# Mutating a nanobody against a Prevotellaceae MORN repeat protein

Target, a MORN repeat protein from Prevotellaceae (possibly one domain of it): MKKILSVLVLLLGFTTLQAQEKYMEHDADGKLRVSGFIDKKTKKQVGHWVTYGQNGLKTSEADYVNGEKDGRAYEYDSFGHVTLVETYRNGILDGLFLQYYDSESKNAQPKLYVRSFYRDGQKEGSEIVYEVNGAILHKRRYKAGLMMTDTSYVGNKVYYTSLRKVSDPDSPDGYRYKEVVESAPYGIASSAPTHYGNVAPRRTPRTNKPVKAALKRSAAPKKATPAKAEPTPKPTKKDKLQVGADGSIKLG

Starting nanobody, 125 residues: QVQLVESGGGSVQAGGSLRLSCAASGKGLKIWAMGWFRQAPGKEREGVAALDVRTGTTYYADSVKGRFTVSLDNAKNTVYLQMNSLKPEDTALYYCAAVGAPPGNPLSTLEYLYWGQGTQVTVSA

Co-folded model of the target and the binder:
């Protein structure tokens, strides 16, 4: 296919090697800071782009199609470890999002901070937020950018938050969303994480009992072994870090 | 680890102004958003204002629009909340919060990971 397209690109021929030119930008000291390619005709970004820090290590990289990010994009900390993975389609977040804590040292693999998914620029599906020690802080589900549910772990309690539709005649759809919060005992008390300066749960009284019945508290598994389960599991292979093909992502 | 220190709280009469500051420090995580939250006695903590650190976009609760302004001084890693035309209903403990990833709802407490100790604002009639 590509060799056949090479012949077809000769038909578009003024756009192949001569349609793309290497772009390079240097700082005042002559050190490379940006490298990539531009389309000679449109002057739009194309191909692989990389930025560099004062230490000569990458700070970011992304692929461009027709001036827009398309595919995976990466950011790096000062030790050269990946701290951000974004997935773009036509310049819009669409797919896996990973952010890590900055590296503690040159030889330490960064710890995962959050794993999220996007669709058409909005959070969609699961999100997991981790403490720096690897404990799970939040498990969430989003739909079209709205946090539909949150399970958070604070001390010896777990908090369940969900959105519930409530009647609102003044709304165009006749309803609006209201947060509903519940809590239950969980595991052995933990000294972290805490909402700083706030040891009391931020419990909202449930507005009515049908809310409980309507929610998917079918998180029955949460009761399976909450006391002996570590409050949060470490990231695993199920985190879809299969993008580790480029070597910058931990296959955890 | 990110640390947040609020300042600027105090007592003021209705109609007055206060400016809150929140200095962010620490290592280990880039901050994407910072927000101001408040909790009056017997009430839930609620979002007041928030700022996306990377774009400068601001968000406000309806109850404070036009009266409160959130801003960022990148050089000082400090977020401010300018509160004008204060009302007794604004009396609360005000918290600064930060998060290292884009919040879905910038005014929801659930989106934020790091929290300050809070600074008291008291507005007398």
């Amino acid at each position: 296919m590509k060799k056949i397209l090479s012949v077809l690109v000769l038909l578009l021929g003024f756009t192949t090697l001569q349609a793309q030119e290497k772009y390079m930008e240097h700082d005042a000291d002559g050190k490379l800071r940006v490298s990539g390619f531009i389309d000679k005709k449109t002057k739009k970004q194309v191909g692989h782009w990389v930025t560099y820090g004062q230490n000569g290590l990458k700070t970011s990289e992304a692929d461009y199609v027709n001036g827009e990010k398309d595919g995976r994009a990466y950011e790096y900390d000062s030790f050269g470890h990946v701290t951000l993975v974004e997935t773009y389609r036509n310049g819009i977040l669409d797919g896996l999002f990973l952010q890590y804590y900055d590296s503690e040292s040159k030889n330490a693999q960064p710890k995962l901070y959050v794993r999220s998914f996007y669709r058409d620029g909005q959070k969609e599906g699961s999100e997991i937020v981790y403490e720096v020690n690897g404990a799970i802080l939040h498990k969430r589900r989003y739909k079209a950018g709205l946090m539909m549910t949150d399970t958070s772990y604070v001390g010896n309690k777990v908090y369940y938050t969900s959105l519930r539709k409530v009647s609102d005649p003044d709304s165009p759809d006749g309803y609006r969303y209201k947060e509903v919060v519940e809590s239950a005992p969980y595991g052995i008390a933990s000294s972290a994480p805490t909402h700083y300066g706030n040891v009391a749960p931020r419990r909202t009284p449930r507005t009515n009992k049908p809310v409980k019945a309507a929610l998917k508290r079918s998180a029955a598994p949460k009761k399976a072994t909450p006391a002996k389960a570590e409050p949060t599991p470490k990231p695993t292979k199920k985190d879809k870090l299969q993008v580790g093909a480029d070597g910058s992502i931990k296959l955890g | 680890q990110v640390q947040l220190v609020e300042s600027g709280g105090g007592s003021v009469q209705a109609g007055g102004s206060l400016r809150l500051s929140c200095a962010a420090s620490g290592k280990g995580l880039k901050i994407w958003a910072m927000g101001w939250f408040r909790q009056a006695p017997g009430k839930e903590r609620e979002g007041v204002a928030a700022l996306d650190v990377r774009t400068g976009t601001t968000y406000y609760a309806d109850s404070v629009k036009g009266r409160f302004t959130v801003s960022l001084d990148n050089a000082k890693n400090t977020v401010y909340l300018q509160m004008n035309s204060l009302k007794p209903e604004d009396t609360a403990l005000y918290y600064c919060a930060a998060v290292g990833a884009p919040p879905g709802n910038p005014l929801s407490t659930l989106e934020y990971l790091y929290w300050g100790q809070g600074t008291q604002v008291t507005v007398s009639a």

The site lay on the target's strands and adjoining loops. From the binder's CDR1, Leu29 rested against target Tyr101 and Tyr113, and Trp32 against Leu84 and Phe97. Binder Lys30 and Arg54 formed salt bridges with target Glu75, while CDR3 reached from target Phe97 and Gln99 across to Arg140 and Met147. Numbering runs sequentially along each chain, not by an antibody scheme. All structures and binding outcomes here were predicted by computation, and none was measured.

## 1. Gly100 to Thr

Mutating Gly100 to Thr in CDR3 sent computed binding sharply down from that of the starting design, the first running best. The glycine's backbone had hydrogen-bonded to target Gln99 and Tyr113. The mutant could not be placed reliably, so any explanation is tentative, but a branched side chain may not have fitted the loop as it then lay.

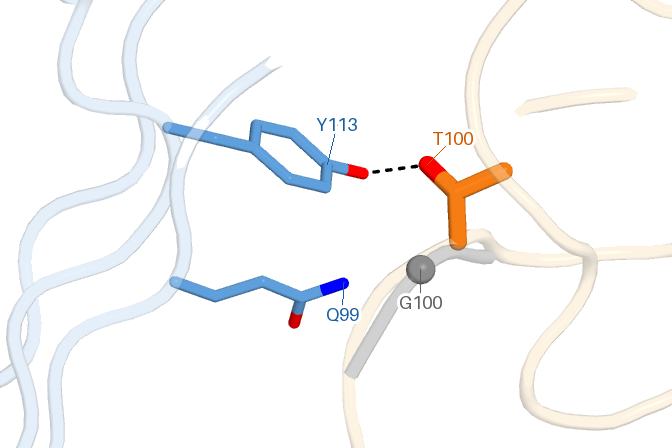
Binder Gly100 to Thr beside target Gln99 and Tyr113, with the old side chain gray, the new one orange and target residues blue. In every panel, a dashed line is a polar contact in that particular model; a bond that most other predictions lack is treated as absent in the text.

## 2. Leu113 to Ala

With Leu113 to Ala in CDR3, the modelled interface deteriorated badly. The leucine had nestled against target Tyr113 and Leu137, whereas alanine only grazed the tyrosine, and the binder shifted. A methyl group was probably too short to cover this hydrophobic patch.

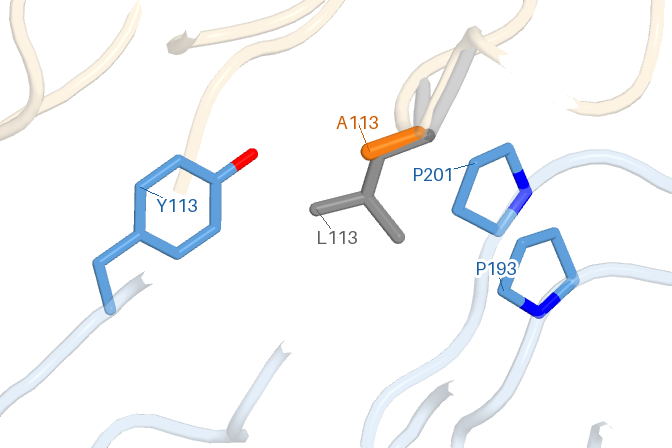
Binder Leu113 to Ala near target Tyr113, Pro193 and Pro201, with the old binder laid onto the new pose.

## 3. Ala101 to Met and Leu110 to Tyr

The CDR3 pair Ala101 to Met and Leu110 to Tyr underperformed the running best by a wide margin in silico. Where alanine had made only glancing contacts, methionine lay against target Phe97, Val114, Glu127 and Val129. Tyr110 kept leucine's backbone hydrogen bond to target Arg140 and its contact with Met147, but lost Thr161. In the shifted pose, binder Glu111 left Met147 and formed a salt bridge with target Lys123. This mutant alone could not show which mutation was responsible.

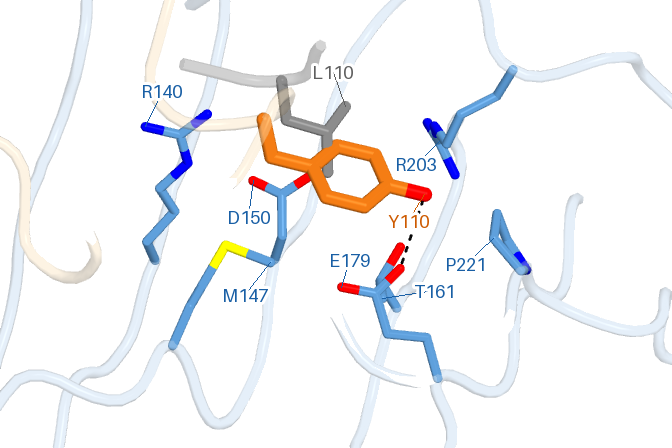
Binder Leu110 to Tyr among target Arg140, Met147, Thr161 and Glu179.

## 4. Pro102 to Phe and Thr109 to Ser

Pro102 to Phe with Thr109 to Ser, both in CDR3, left computed binding about level, and neither was kept. Proline had leaned on target Phe97 and made a backbone hydrogen bond to Lys123, while phenylalanine only skimmed Tyr118 and Lys123. Position 109 touched the target lightly either way. As the pose moved, binder Ala101 took up contact with Phe97, and backbone bonding to target Gln99 passed from Gly100 to Lys30 and Ala101. These gains may have offset the losses.

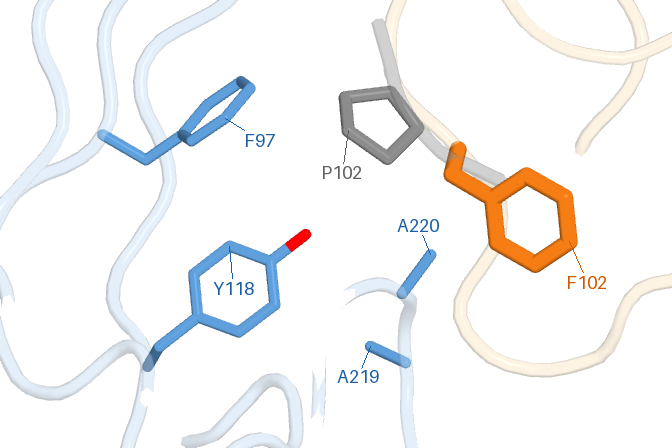
Binder Pro102 to Phe near target Phe97 and Tyr118.

## 5. Leu113 to Phe

Computed binding fell steeply with Leu113 to Phe. The ring met the same target residues as leucine, Tyr113 and Leu137, so the local contacts did not explain the drop. The binder moved, however, and its Glu111 again traded target Met147 for Lys123. With alanine also faring poorly, leucine's size and shape seemed to suit this pose.

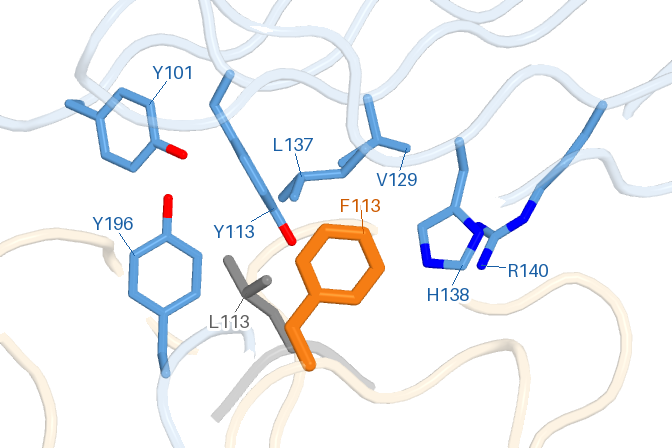
Binder Leu113 to Phe among target Tyr101, Tyr113, Leu137 and His138.

## 6. Leu110 to Tyr

On its own, Leu110 to Tyr underperformed heavily in silico. Leucine had sat against target Met147 and Thr161 with its backbone bonded to Arg140, but the mutant had no dependable placement. A longer, rigid ring with a hydroxyl may fit that surface poorly. This mutation could have been enough to account for mutant 3, leaving the effect of Met101 unknown.

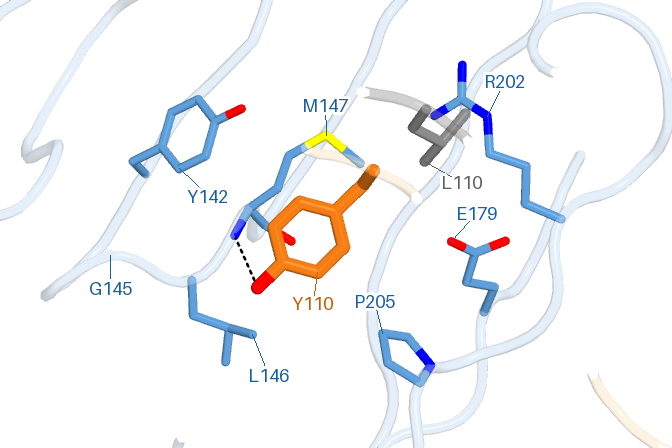
Binder Leu110 to Tyr near target Tyr142, Leu146, Met147 and Glu179.

## 7. Ile31 to Pro

The modelled interface improved with Ile31 to Pro in CDR1, and this mutant became the running best. Neither residue touched the target consistently. The pose adjusted so that binder Trp32 reached target Gln99, Ala101 settled against Val114, and framework Glu44 met Arg203, while the salt bridge from binder Lys30 to Glu75 disappeared. Proline restricts the backbone, so it may have helped indirectly by shaping CDR1.

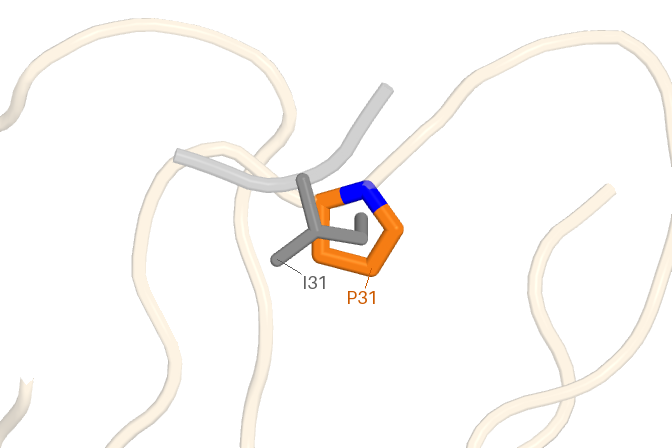
Binder Ile31 to Pro, with no target residue close enough to be drawn.

## 8. Gly100 to Val and Ala101 to Ile

Combining Gly100 to Val with Ala101 to Ile drove computed binding far down, and Pro31 remained the only mutation retained. Glycine had supplied backbone hydrogen bonds to target Gln99 and Tyr113, and alanine had rested against Tyr113 and Val114. The mutant's position was uncertain. Adjacent beta-branched residues may have strained CDR3, although neither could be blamed individually.

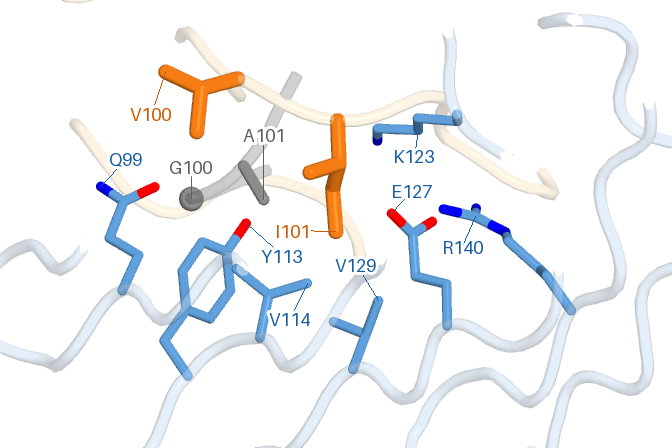
Binder Gly100 to Val and Ala101 to Ile near target Gln99, Tyr113, Val114 and Val129.

## 9. Tyr59 to Leu and Pro102 to Ala

Tyr59 to Leu in CDR2, together with Pro102 to Ala, made the modelled interface deteriorate severely. Position 59 lost only a faint contact with target Val211. Ala102 preserved the backbone hydrogen bond to target Lys123 but no longer lay against Phe97, and binder Thr109 slipped off Arg202. Losing proline's ring could have mattered, but so could a structural role for Tyr59 within the nanobody.

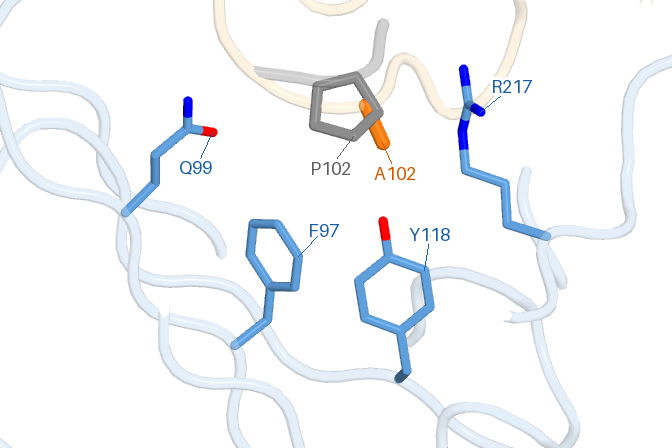
Binder Pro102 to Ala near target Phe97, Gln99 and Tyr118.

## 10. Val53 to Ala and Ala101 to Phe

The mutant carrying Val53 to Ala in CDR2 and Ala101 to Phe outperformed the running best in silico and replaced it. Position 53 made no lasting target contact before or after. Phe101 kept alanine's contacts with target Tyr113 and Val114 and extended to Val129, a hydrophobic surface well suited to an aromatic ring. The shift cost binder Gly28 its backbone bond to target Asp102, Gly100 its bond to Tyr113, and Glu44 its contact with Arg203. Better packing is a plausible explanation, though the two mutations were never separated.

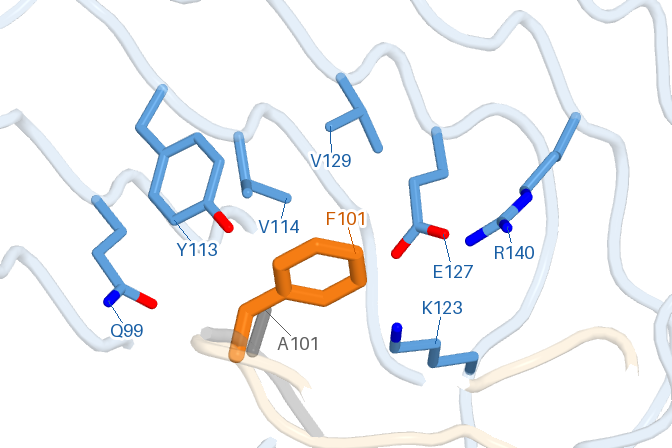
Binder Ala101 to Phe among target Tyr113, Val114, Glu127 and Val129.

## 11. Gly100 to Thr

In this background, Gly100 to Thr sent computed binding up and gave a new running best. Threonine kept the backbone hydrogen bond to target Gln99 and added both a hydrogen bond and packing with Tyr113, as suits a side chain bearing a hydroxyl and a methyl. The same mutation had sharply lowered predicted binding in mutant 1. Pro31, Ala53 and Phe101 had arrived since, and the resulting pose presumably made room for it.

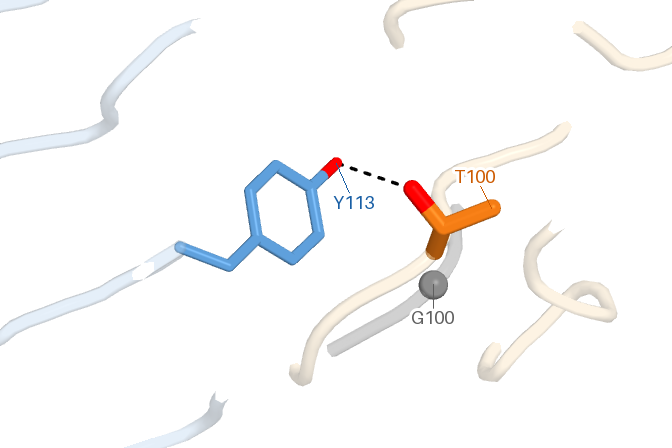
Binder Gly100 to Thr beside target Tyr113.

## 12. Phe101 to Arg and Leu113 to Phe

Phe101 to Arg plus Leu113 to Phe underperformed drastically in silico. Phe101 had covered target Tyr113, Val114 and Val129, while binder Leu113 by now only brushed Tyr113 and His138. No trustworthy pose emerged. A charged group may have been unwelcome on that hydrophobic surface, despite target Glu127 nearby, but Phe113 had already lowered computed binding by itself in an earlier background.

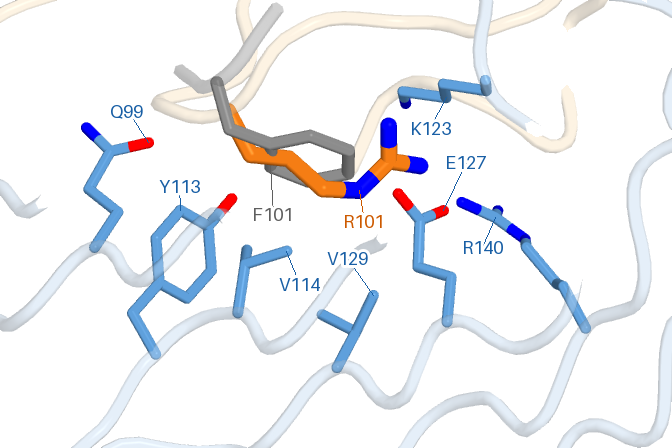
Binder Phe101 to Arg near target Tyr113, Val114, Glu127 and Val129.

## 13. Pro106 to Met

The modelled interface was essentially no better or worse after Pro106 to Met in CDR3, so the running best stood. Neither residue engaged the target steadily, which may explain the tolerance. The pose did shift, costing binder Thr109 its hydrogen bond to target Glu179 and Glu111 its contact with Met147, without an evident penalty.

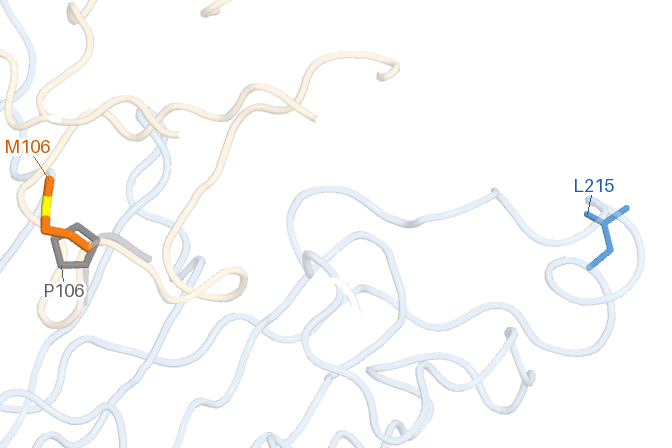
Binder Pro106 to Met near target Leu215.

## 14. Pro103 to Ala and Leu107 to Trp

Computed binding dropped a long way with the CDR3 mutations Pro103 to Ala and Leu107 to Trp. Only proline's slight touch on target Lys123 was lost directly, since position 107 had no stable contact in either form. Yet the binder adopted a different pose. Removing a proline or adding a bulky indole may have reshaped the loop.

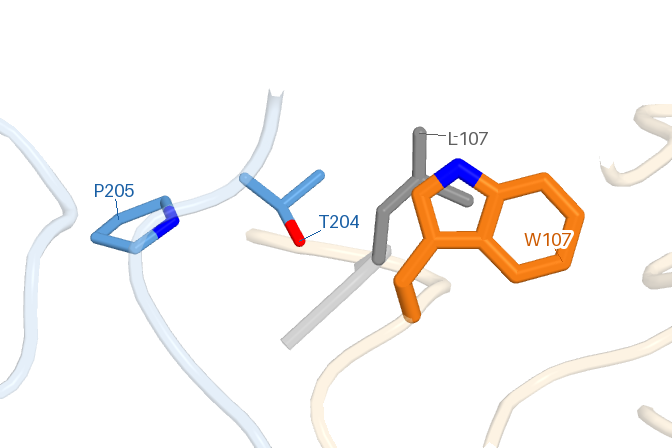
Binder Leu107 to Trp near target Thr204 and Pro205.

## 15. Thr100 to Ile and Pro102 to Trp

Under Thr100 to Ile and Pro102 to Trp, the modelled interface deteriorated greatly. Threonine had hydrogen-bonded to target Gln99 and Tyr113, and proline had engaged Phe97 and Lys123. The mutant's placement was too uncertain to assign contacts. Isoleucine lacks threonine's hydroxyl and tryptophan needs much more room than proline, so either could have contributed.

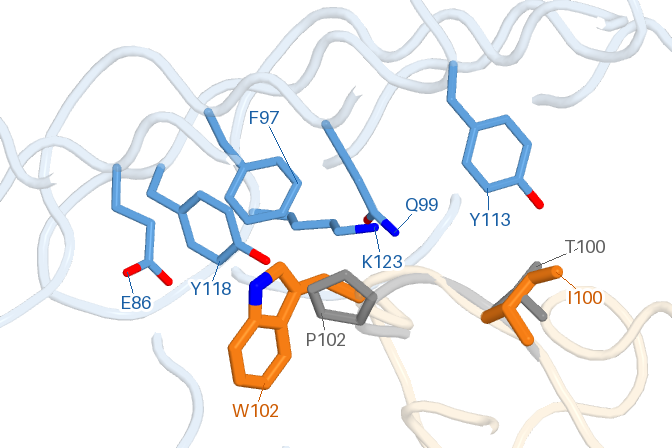
Binder Thr100 to Ile and Pro102 to Trp near target Phe97, Gln99, Tyr113 and Lys123, with the mutant laid onto the earlier design's pose.

## 16. Tyr59 to Leu and Phe101 to Trp

Pairing Tyr59 to Leu with Phe101 to Trp took computed binding far below the running best. Position 59 stayed clear of steady target contact. Tryptophan retained phenylalanine's partners, reached target Phe97 and hydrogen-bonded to Glu127. However, the pose shifted, binder Thr100 lost its hold on target Tyr113, and Trp32 left Gln99. The larger ring may have displaced its neighbours, but Leu59, shared with mutant 9, was also a suspect.

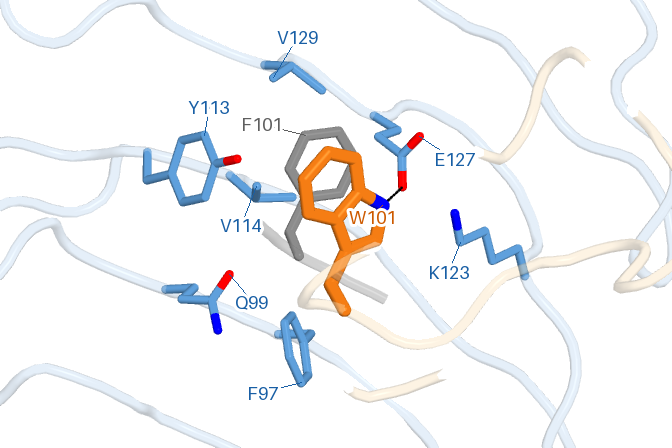
Binder Phe101 to Trp among target Phe97, Tyr113, Val114, Glu127 and Val129.

## The best design and what the target favors

Mutant 11 was the best overall, carrying Ile31 to Pro, Val53 to Ala, Gly100 to Thr and Ala101 to Phe. It far outperformed the starting design in silico, and its interface was predicted with confidence.

Final sequence: QVQLVESGGGSVQAGGSLRLSCAASGKGLKPWAMGWFRQAPGKEREGVAALDARTGTTYYADSVKGRFTVSLDNAKNTVYLQMNSLKPEDTALYYCAAVTFPPGNPLSTLEYLYWGQGTQVTVSA

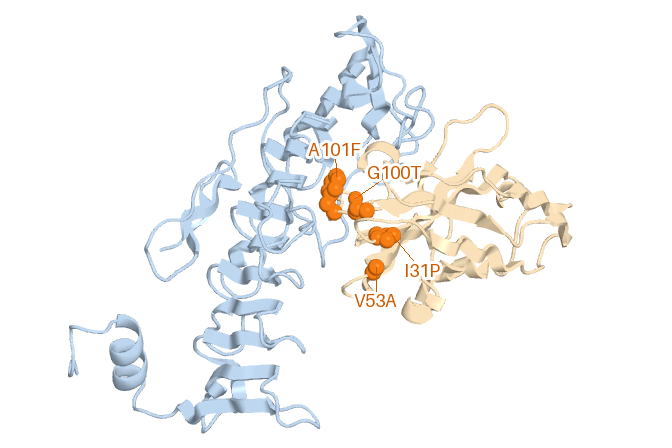
The whole final complex, with the target pale blue, the binder pale orange and side chains that differ from the start shown as orange spheres.

The predictions favored hydrophobic coverage of the target's strands, secured by backbone hydrogen bonds. In CDR1, that meant Leu29 against target Tyr101 and Tyr113, and Trp32 against Leu84, Phe97 and Gln99, with a backbone-restraining proline at 31. Binder Arg54 supplied a positive charge for target Glu75.

In CDR3, the preferred arrangement placed a phenylalanine at 101 over target Tyr113, Val114 and Val129, and a compact proline at 102 against Phe97. A small hydroxyl-bearing threonine at 100 suited target Tyr113, but only once the other three mutations were present. Further along, binder Leu110 provided an aliphatic side chain for target Met147 and Thr161 and a backbone bond to Arg140. It was flanked by polar Thr109 and Glu111, which hydrogen-bonded to target Glu179 and Tyr142 respectively.

The predictions argued most directly against tyrosine at binder position 110 and alanine or phenylalanine at 113. Valine or isoleucine at 100, other large residues at 101, alanine or tryptophan at 102, Leu59, Ala103 and Trp107 also warrant caution, although each was tested only in a pair. Added contacts did not ensure better computed binding, and a mutation disfavored in one background could be favored in another.